Mutating a minibinder against a DUF177 protein

The target was a DUF177 domain-containing protein from unclassified Candidatus Peregrinibacteria.

Target sequence: MIKIAQIYRAANGTQEAFELTFSAAELSVPEIQGPAVVRGNFLRVQEGIMMLIQEIKASQISSCSRCAKKLKIPLVFKPSEWLFYEEAPVEGDDENEHLKMDTHRLELDPLEPVRQDLILNLALSPHCKKPCQKYEEAKPGDEGVKALSGLKDIIK

Starting binder sequence: SPEEVLRWIEEEMEALARKIERLRKGEPSPESIEEIIESISKIEAYARMYPKVHRRLFGHDPQ

A model of the two together, with the target as the first chain:
């Protein structure tokens, strides 16, 4: 829970930078065994408060998909936005997750948005940076080249 | 103001330019290519965020 009295009372369009740290125990995401540092802005809108997440700094603990060695790799995060409603939304917003602020205590709980972003951004098949010596028979792939093919249209 | 999202795009474009320059000066690697892909993914995310922020502030989509 964090206090929002200042941004809650502010005019629409007001933004307030935040930086929050979550322990691994709070997050309860098995691959995240260290703290997550989250930064971005809260934005006052008519319906409530938007949480615009610019960055999550965290490390993913996983086994290499090729050799099973334990890896610690940085999280690759995609910026996101979440809306905390002041009042329960009408039926048309059921698909957008019904986050709600506590207007009595003037608080909101950013934990679930952060947990969801961590889960959504976990690498599914992480691997060692260099070819694994024990499993050198793994075929050299052009997966990087395929990603670069899509990139060519953007760079030009 | 949605201006902050545009500023985040500008910051990431500068970071992307630096990553491309490092790739040009060094030996290409899967890791350096992944860093470029990450920056582009962030720029895309901000670009998608911008109209959502605009609509919440002004009640209509950008033109």
């Amino acid at each position: 829970m964090i206090k929002i009295a200042q941004i809650y009372r502010a005019a629409n369009g007001t933004q307030e930078a935040f930086e929050l740290t979550f322990s691994a125990a709070e997050l309860s995401v098995p691959e995240i065994q260290g703290p997550a540092v989250v930064r971005g802005n809260f934005l006052r809108v008519q319906e409530g408060i938007m949480m615009l997440i610019q960055e999550i700094k965290a490390s993913q603990i996983s086994s290499c998909s090729r050799c099973a060695k334990k890896l610690k790799i940085p999280l690759v995060f995609k910026p996101s936005e979440w809306l905390f409603y002041e009042e329960a939304p009408v039926e048309g917003d059921d698909e957008n997750e019904h986050l709600k602020m506590d207007t009595h205590r003037l608080e909101l709980d950013p934990l679930e948005p952060v947990r969801q972003d961590l889960i959504l951004n976990l690498a599914l098949s992480p691997h060692c940076k260099k070819p694994c010596q024990k499993y050198e028979e793994a075929k050299p792939g052009d997966e990087g080249v395929k990603a670069l093919s899509g990139l060519k249209d953007i760079i030009k | 103001s949605p201006e902050e999202v545009l500023r985040w795009i500008e910051e990431e474009m500068e970071a992307l330019a630096r990553k491309i320059e490092r790739l040009r000066k060094g030996e290409p690697s899967p890791e350096s290519i992944e860093e470029i892909i990450e920056s582009i993914s962030k720029i895309e995310a901000y670009a998608r965020m911008y109209p959502k922020v605009h609509r919440r502030l002004f009640g209509h989509d950008p033109q």

Every structure and binding outcome described here was predicted by computation, and none was measured.

Under E4L/E11D/M49Y, the predicted interface became far weaker. The mutant could not be placed reliably on the target. In the starting binder, Glu4 had rested against target Gln15, Glu11 had grazed target Gln54, and Met49, on the second helix, had lain across target Leu52, Pro79, Ser80 and Glu81. A rigid ring may fit there less well than flexible methionine, though the other mutations could share the blame.

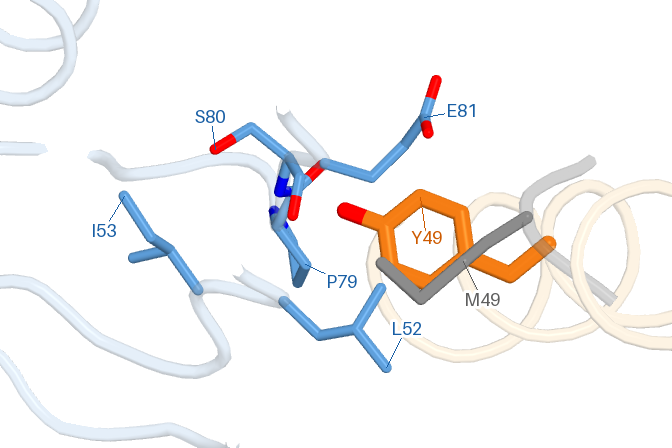
M49Y beside target Leu52, Ile53, Pro79, Ser80 and Glu81, with the old side chain gray, the new one orange and target residues blue. Here and below, any dashes link polar atoms that lie close in one sampled model; the discussion ignores those that don't recur across predictions.

For Y46F, the computed call was far worse. Binder Tyr46 had leaned on target Gln54 and Pro79, and removing just its hydroxyl left no dependable docking. That hydroxyl had no hydrogen bond to the target in the starting model, so the contacts did not explain the drop.

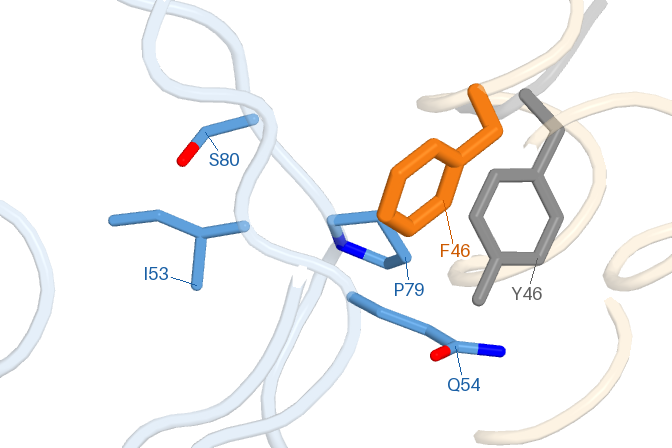
Y46F overlaid on the incumbent's pose, near target Ile53, Gln54, Pro79 and Ser80.

The predicted affinity of E11G/E31F/A45K trailed the incumbent's by a wide margin. Binder Gly11 lost its light touch on target Gln54, while Phe31 still met target Lys129 and Lys45 still met target Lys78 and Pro79. Binder Lys42 even gained a salt bridge to target Glu55, and Tyr46 a hydrogen bond to the target's Gln54 backbone. Charge repulsion from target Lys78, or a first helix loosened by glycine, may have outweighed these gains.

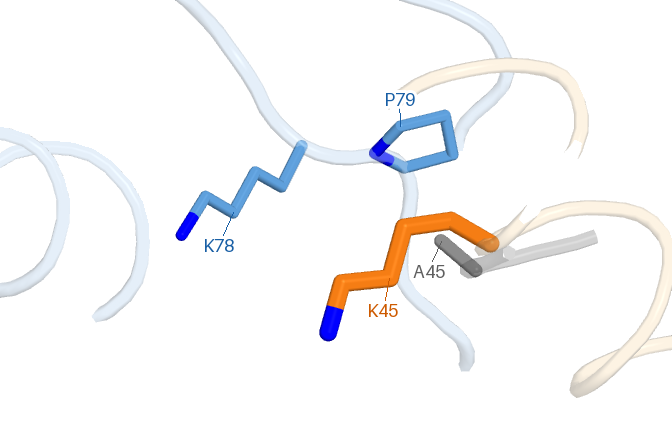
A45K with target Lys78 and Pro79.

Mutant R56Y was predicted to enhance affinity and became the incumbent. Binder Arg56 had lain against target Val45, Met50 and Leu83, with a salt bridge to target Glu47. Tyrosine gave up the bridge but touched all of these residues and added a backbone hydrogen bond to target Gln46. Its ring probably suited this largely hydrophobic patch better than a charged group. The pose also shifted: binder Pro2 and Val5 reached target Gly13, Ser1 lost its hydrogen bonds to the target, and Trp8 left target Asn41.

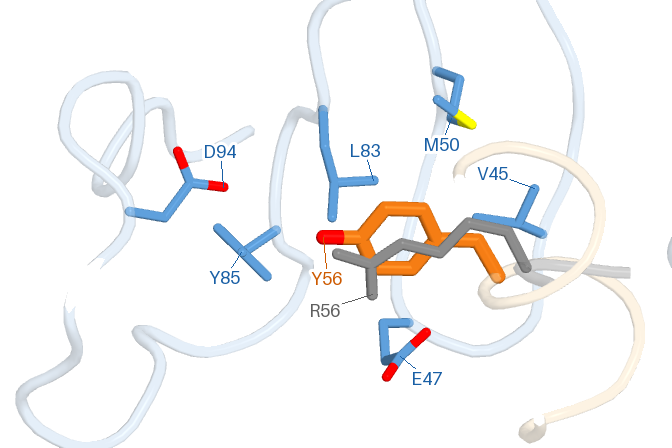
R56Y among target Val45, Glu47, Met50, Leu83, Tyr85 and Asp94.

Per the model, S41G/A45G/Y46F probably left affinity about unchanged, and it was not kept. Both glycines only brushed target Lys78. Binder Phe46 stayed on target Pro79 and touched Gln54, without the hydrogen bond to it that Tyr46 made in the shifted pose. Binder Glu44 gained a salt bridge to target Lys78, and Met49 and Val53 reached target Leu52, but Trp8 left target Gln54 and Tyr56 lost its backbone bond. Gains and losses apparently balanced.

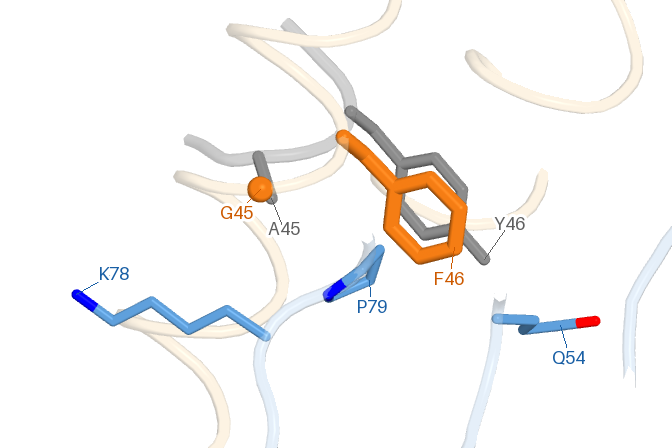
Y46F and A45G with target Gln54, Lys78 and Pro79.

With M49K, the modelled interface weakened sharply, and no convincing complex emerged. Binder Met49 had covered target Pro79, Ser80 and Glu81. Lysine might have paired with that glutamate, but the result suggested that this position was too enclosed for a charge and needed methionine's nonpolar surface.

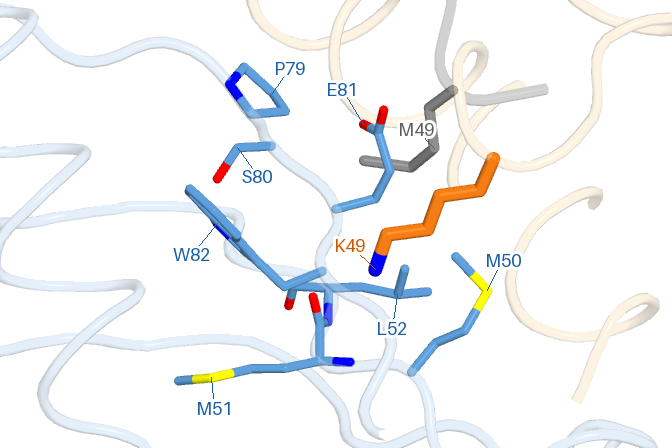
M49K overlaid on the incumbent's pose, near target Met50 to Leu52 and Pro79 to Trp82.

The computed verdict on E12D/Y46W/K52Y was worse. Binder Asp12 made a hydrogen bond to target Gln54, which Glu12 had only skimmed, while Trp46 touched target Gln54 and Pro79 without the tyrosine's hydrogen bond. Binder Tyr52 lay against target Met50 and Glu81 but could not reproduce the salt bridge from Lys52 to that glutamate. Losing the charge pair was a plausible cost, though it was not isolated here.

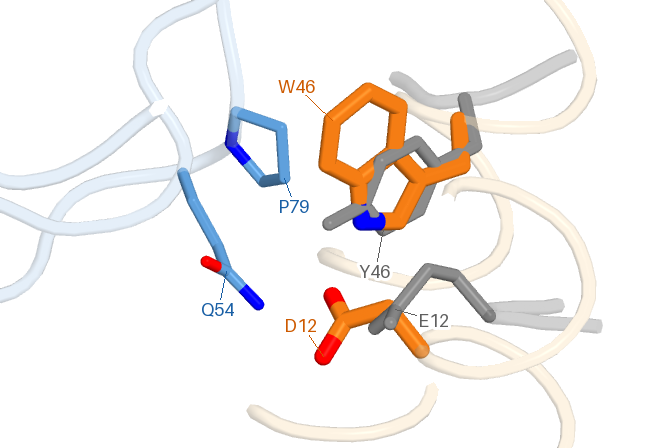
Y46W and E12D with target Gln54 and Pro79.

The affinity expected of V5H/W8T/R48Q fell far below the incumbent's, and its binding position was uncertain. On the first helix, binder Val5 had nestled against target Gly13, Gln15 and Leu43, and Trp8 had covered target Leu52 and Gln54. Polar replacements probably stripped hydrophobic contact from these strands. Any benefit from removing binder Arg48, close to the like-charged target Lys78, did not show.

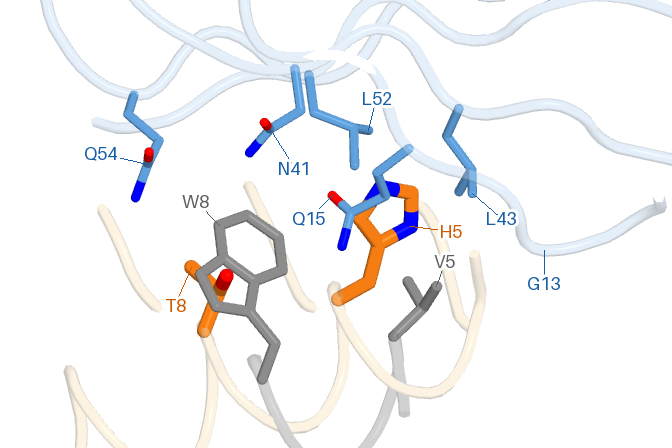
W8T and V5H overlaid on the incumbent's pose, near target Gly13, Gln15, Asn41, Leu43, Leu52 and Gln54.

Mutant E38D/A45V/L57W was classed as strongly affinity-lowering in the prediction, with no settled pose. Binder Glu38 had touched target Val76, and Ala45 had sat against target Lys78 and Pro79. Binder Leu57 had fitted against target Leu43 and Val45, with backbone hydrogen bonds to target Asn12 and Gln46. Larger side chains at 45 and 57 may have crowded the interface, and the shorter aspartate may have lost reach.

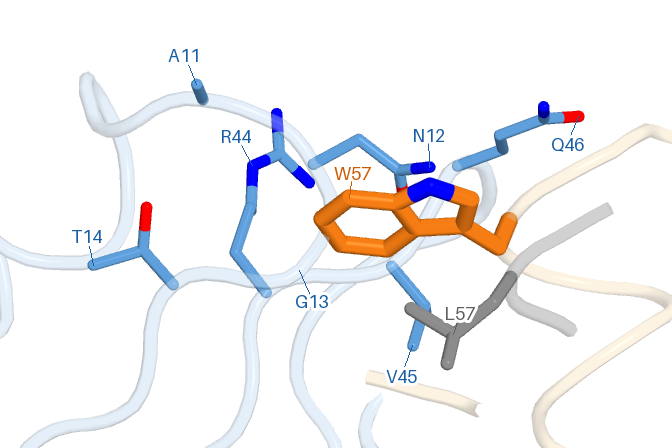
L57W overlaid on the incumbent's pose, near target Ala11 to Thr14 and Arg44 to Gln46.

According to the model, W8Y/S41E/L57T probably lowered affinity greatly. No trustworthy arrangement was found. Tyrosine offered target Leu52 less ring surface than binder Trp8 had, and threonine offered target Leu43 and Val45 less nonpolar bulk than binder Leu57. Glutamate brought an opposite charge near target Lys78, which binder Ser41 had grazed, but this did not rescue the combination.

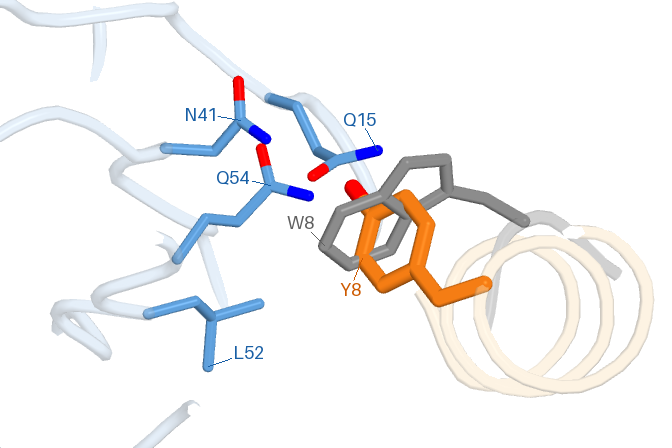
W8Y overlaid on the incumbent's pose, near target Gln15, Asn41, Leu52 and Gln54.

Under K52N, the interface was predicted to be much weaker, and the binder no longer docked consistently. Binder Lys52 had both lain along target Glu81 and formed a salt bridge with it. Asparagine is short and neutral. Together with the earlier mutant carrying Tyr52, this suggested a need for a long, positively charged side chain.

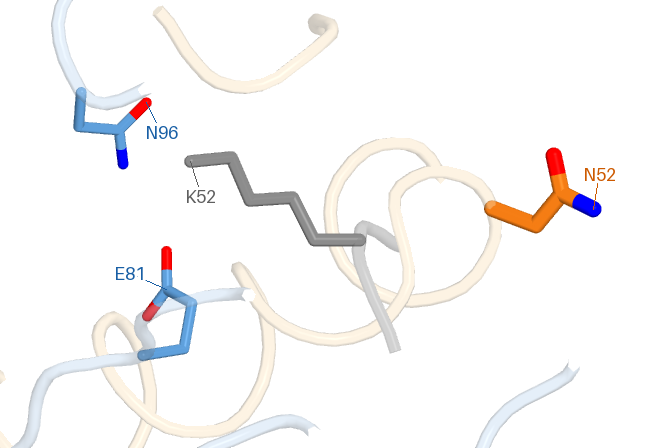
K52N overlaid on the incumbent's pose, near target Glu81 and Asn96.

For E12N, the computed call was no real difference, and the incumbent stayed. Binder Asn12 turned a faint contact with target Gln54 into a hydrogen bond, but binder Tyr56 and Leu57 lost their backbone bonds to target Gln46. A new hydrogen bond need not bring a net gain when others give way.

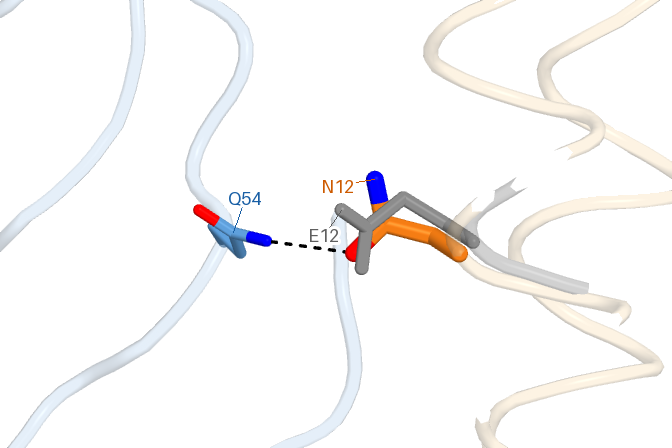
E12N with target Gln54.

The modelled affinity of V5H/Y56N/L57T lagged far behind the incumbent's, with no credible bound structure. All three mutations made hydrophobic contacts more polar. Binder Val5 and Leu57 had shared target Leu43, and Tyr56 had spread over target Val45, Glu47, Met50 and Leu83. Poorer cover of this surface was a likely cause, though the individual costs could not be separated.

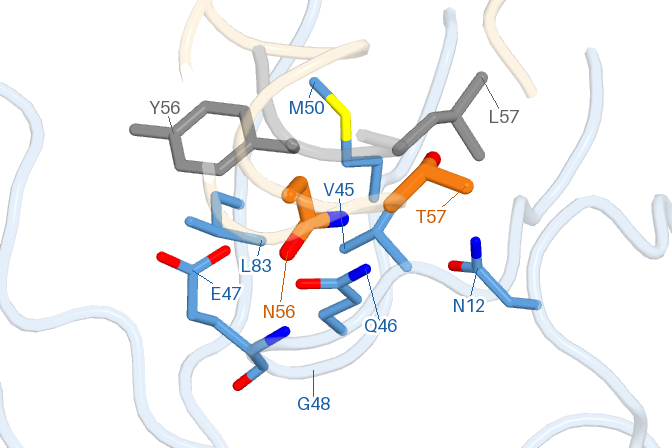
Y56N and L57T overlaid on the incumbent's pose, near target Asn12, Val45 to Gly48, Met50 and Leu83.

Mutant S41D/K42N/F58M was predicted to lower affinity steeply, and its placement was unresolved. Binder Lys42 had rested on target Lys78 and Pro79, while Ser41 and Phe58 had only skimmed target Lys78 and Gln46, respectively. Asparagine lacks lysine's long hydrocarbon stem, and both it and aspartate are poor helix formers, so the second helix may have lost contact and stability together.

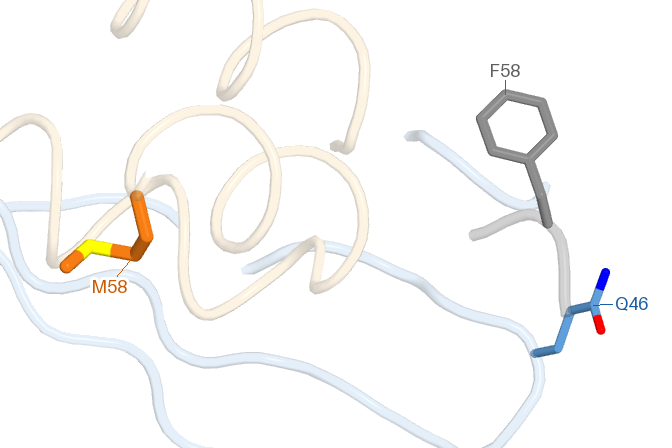
F58M overlaid on the incumbent's pose, near target Gln46.

Per the model, E4P/E12N/S41G probably boosted affinity, and it became the incumbent. Binder Pro4 lightly met target Gln15, where Glu4 had lacked a steady contact in the shifted pose. Binder Asn12 again bonded to target Gln54, and Gly41 still brushed target Lys78. Binder Val53 gained target Leu52, while Pro2 and Val5 left target Gly13. Since E12N alone had been neutral, the gain presumably involved the proline, the glycine or the combination.

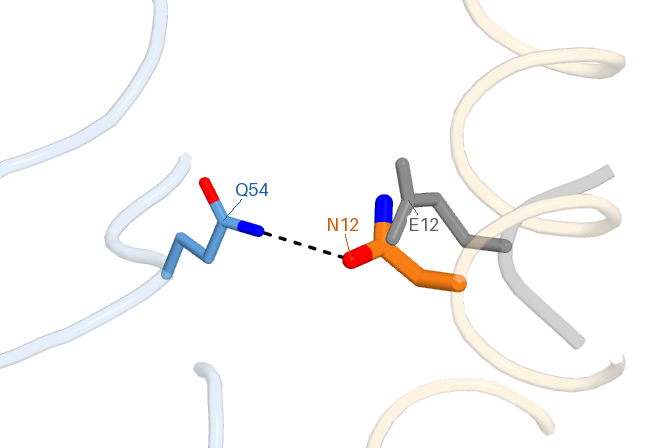
E12N with target Gln54.

With S1G/A45G/Y46F, the computed interface became far weaker, and no reliable complex formed. Binder Ser1 had only grazed target Gly13, Ala45 had touched target Lys78 and Pro79, and Tyr46 had leaned on that proline. A45G/Y46F had been tolerated in an earlier mutant, so these modest contacts gave no clear explanation.

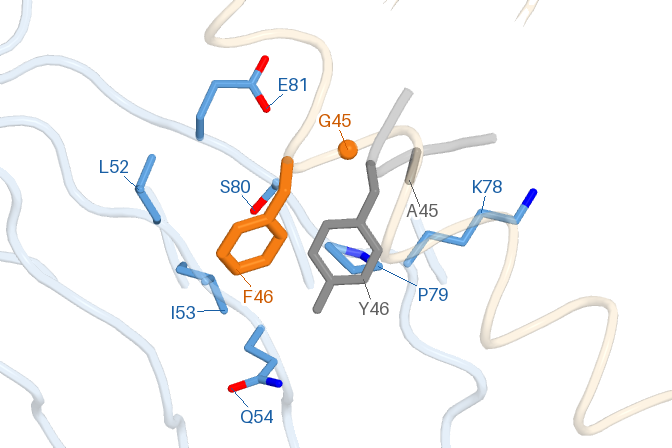
Y46F and A45G overlaid on the incumbent's pose, near target Leu52 to Gln54 and Lys78 to Glu81.

The predicted call on I33E/A45G/Y46F was better, making it the incumbent. Binder position 33 had no steady target contact before or after. Binder Gly45 touched target Lys78 and Pro79 more lightly than alanine had, while Phe46 kept Pro79 and added target Gln54. Binder Glu44 gained a salt bridge to target Lys78, Trp8 reached target Asn41, and Met49 reached target Leu52. Glycine may have made room for that bridge, which had also appeared with S41G/A45G/Y46F. Yet this mutant differed from the previous one only at positions 1 and 33, and the contacts did not explain their opposite outcomes.

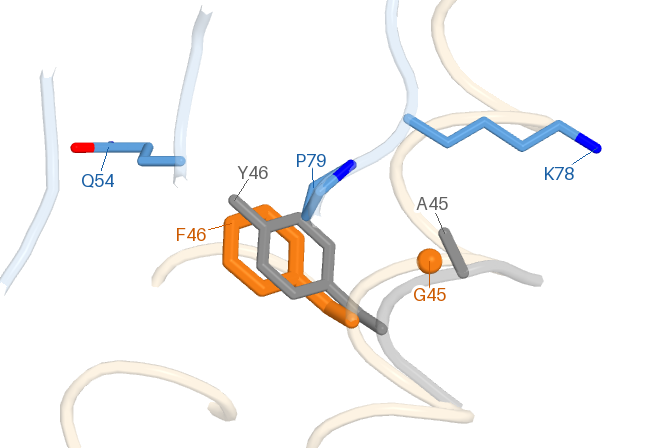
Y46F and A45G with target Gln54, Lys78 and Pro79.

The predicted affinity of G41Q fell far short of the incumbent's, and no pose could be trusted. Binder Gly41 had been only in glancing contact with target Lys78. Glutamine may have crowded that lysine, a reading consistent with the tolerance of serine and the poor showing of mutants carrying glutamate or aspartate here.

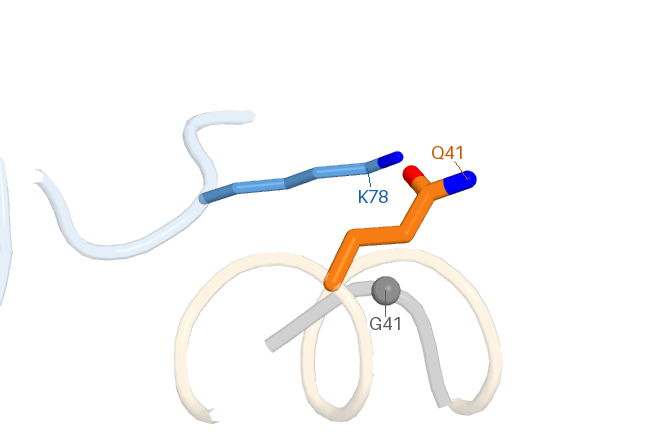
G41Q overlaid on the incumbent's pose, near target Lys78.

The best design overall combined R56Y, E4P/E12N/S41G and I33E/A45G/Y46F. It was predicted to bind far better than the starting binder, with a confidently modelled interface.

Final binder sequence: SPEPVLRWIEENMEALARKIERLRKGEPSPESEEEIIESIGKIEGFARMYPKVHRYLFGHDPQ

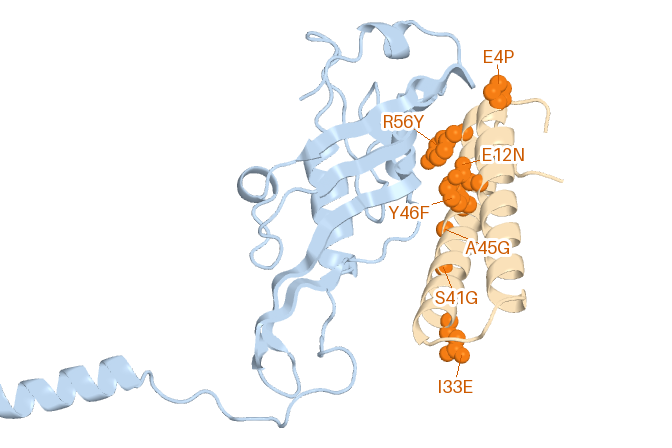
The final complex, with the target pale blue, the binder pale orange and side chains that differ from the start as orange spheres.

The predictions favored hydrophobic cover of the target's strands: binder Val5 and Leu57 on target Leu43, Trp8 and Val53 on target Leu52, and Met49 between target Leu52 and the stretch from Pro79 to Glu81. They favored tyrosine at binder position 56, over target Val45, Met50 and Leu83, the only gain traced to a single mutation. Binder position 46 held an aromatic ring against target Gln54 and Pro79, although phenylalanine worked only in some combinations.

Around this core, the models preferred a long positive side chain at binder position 52, paired with target Glu81, and small residues at 41 and 45, beside the salt bridge from binder Glu44 to target Lys78. Binder Asn12 bonded to target Gln54, while Glu38 and Lys42 rested on target Val76 and Pro79. The clearest things to avoid, each predicted from a single mutation, were lysine at binder position 49, asparagine at 52 and glutamine at 41. Polar or resized side chains at 5, 8 and 57 were also disfavored, though these were only tested alongside other mutations.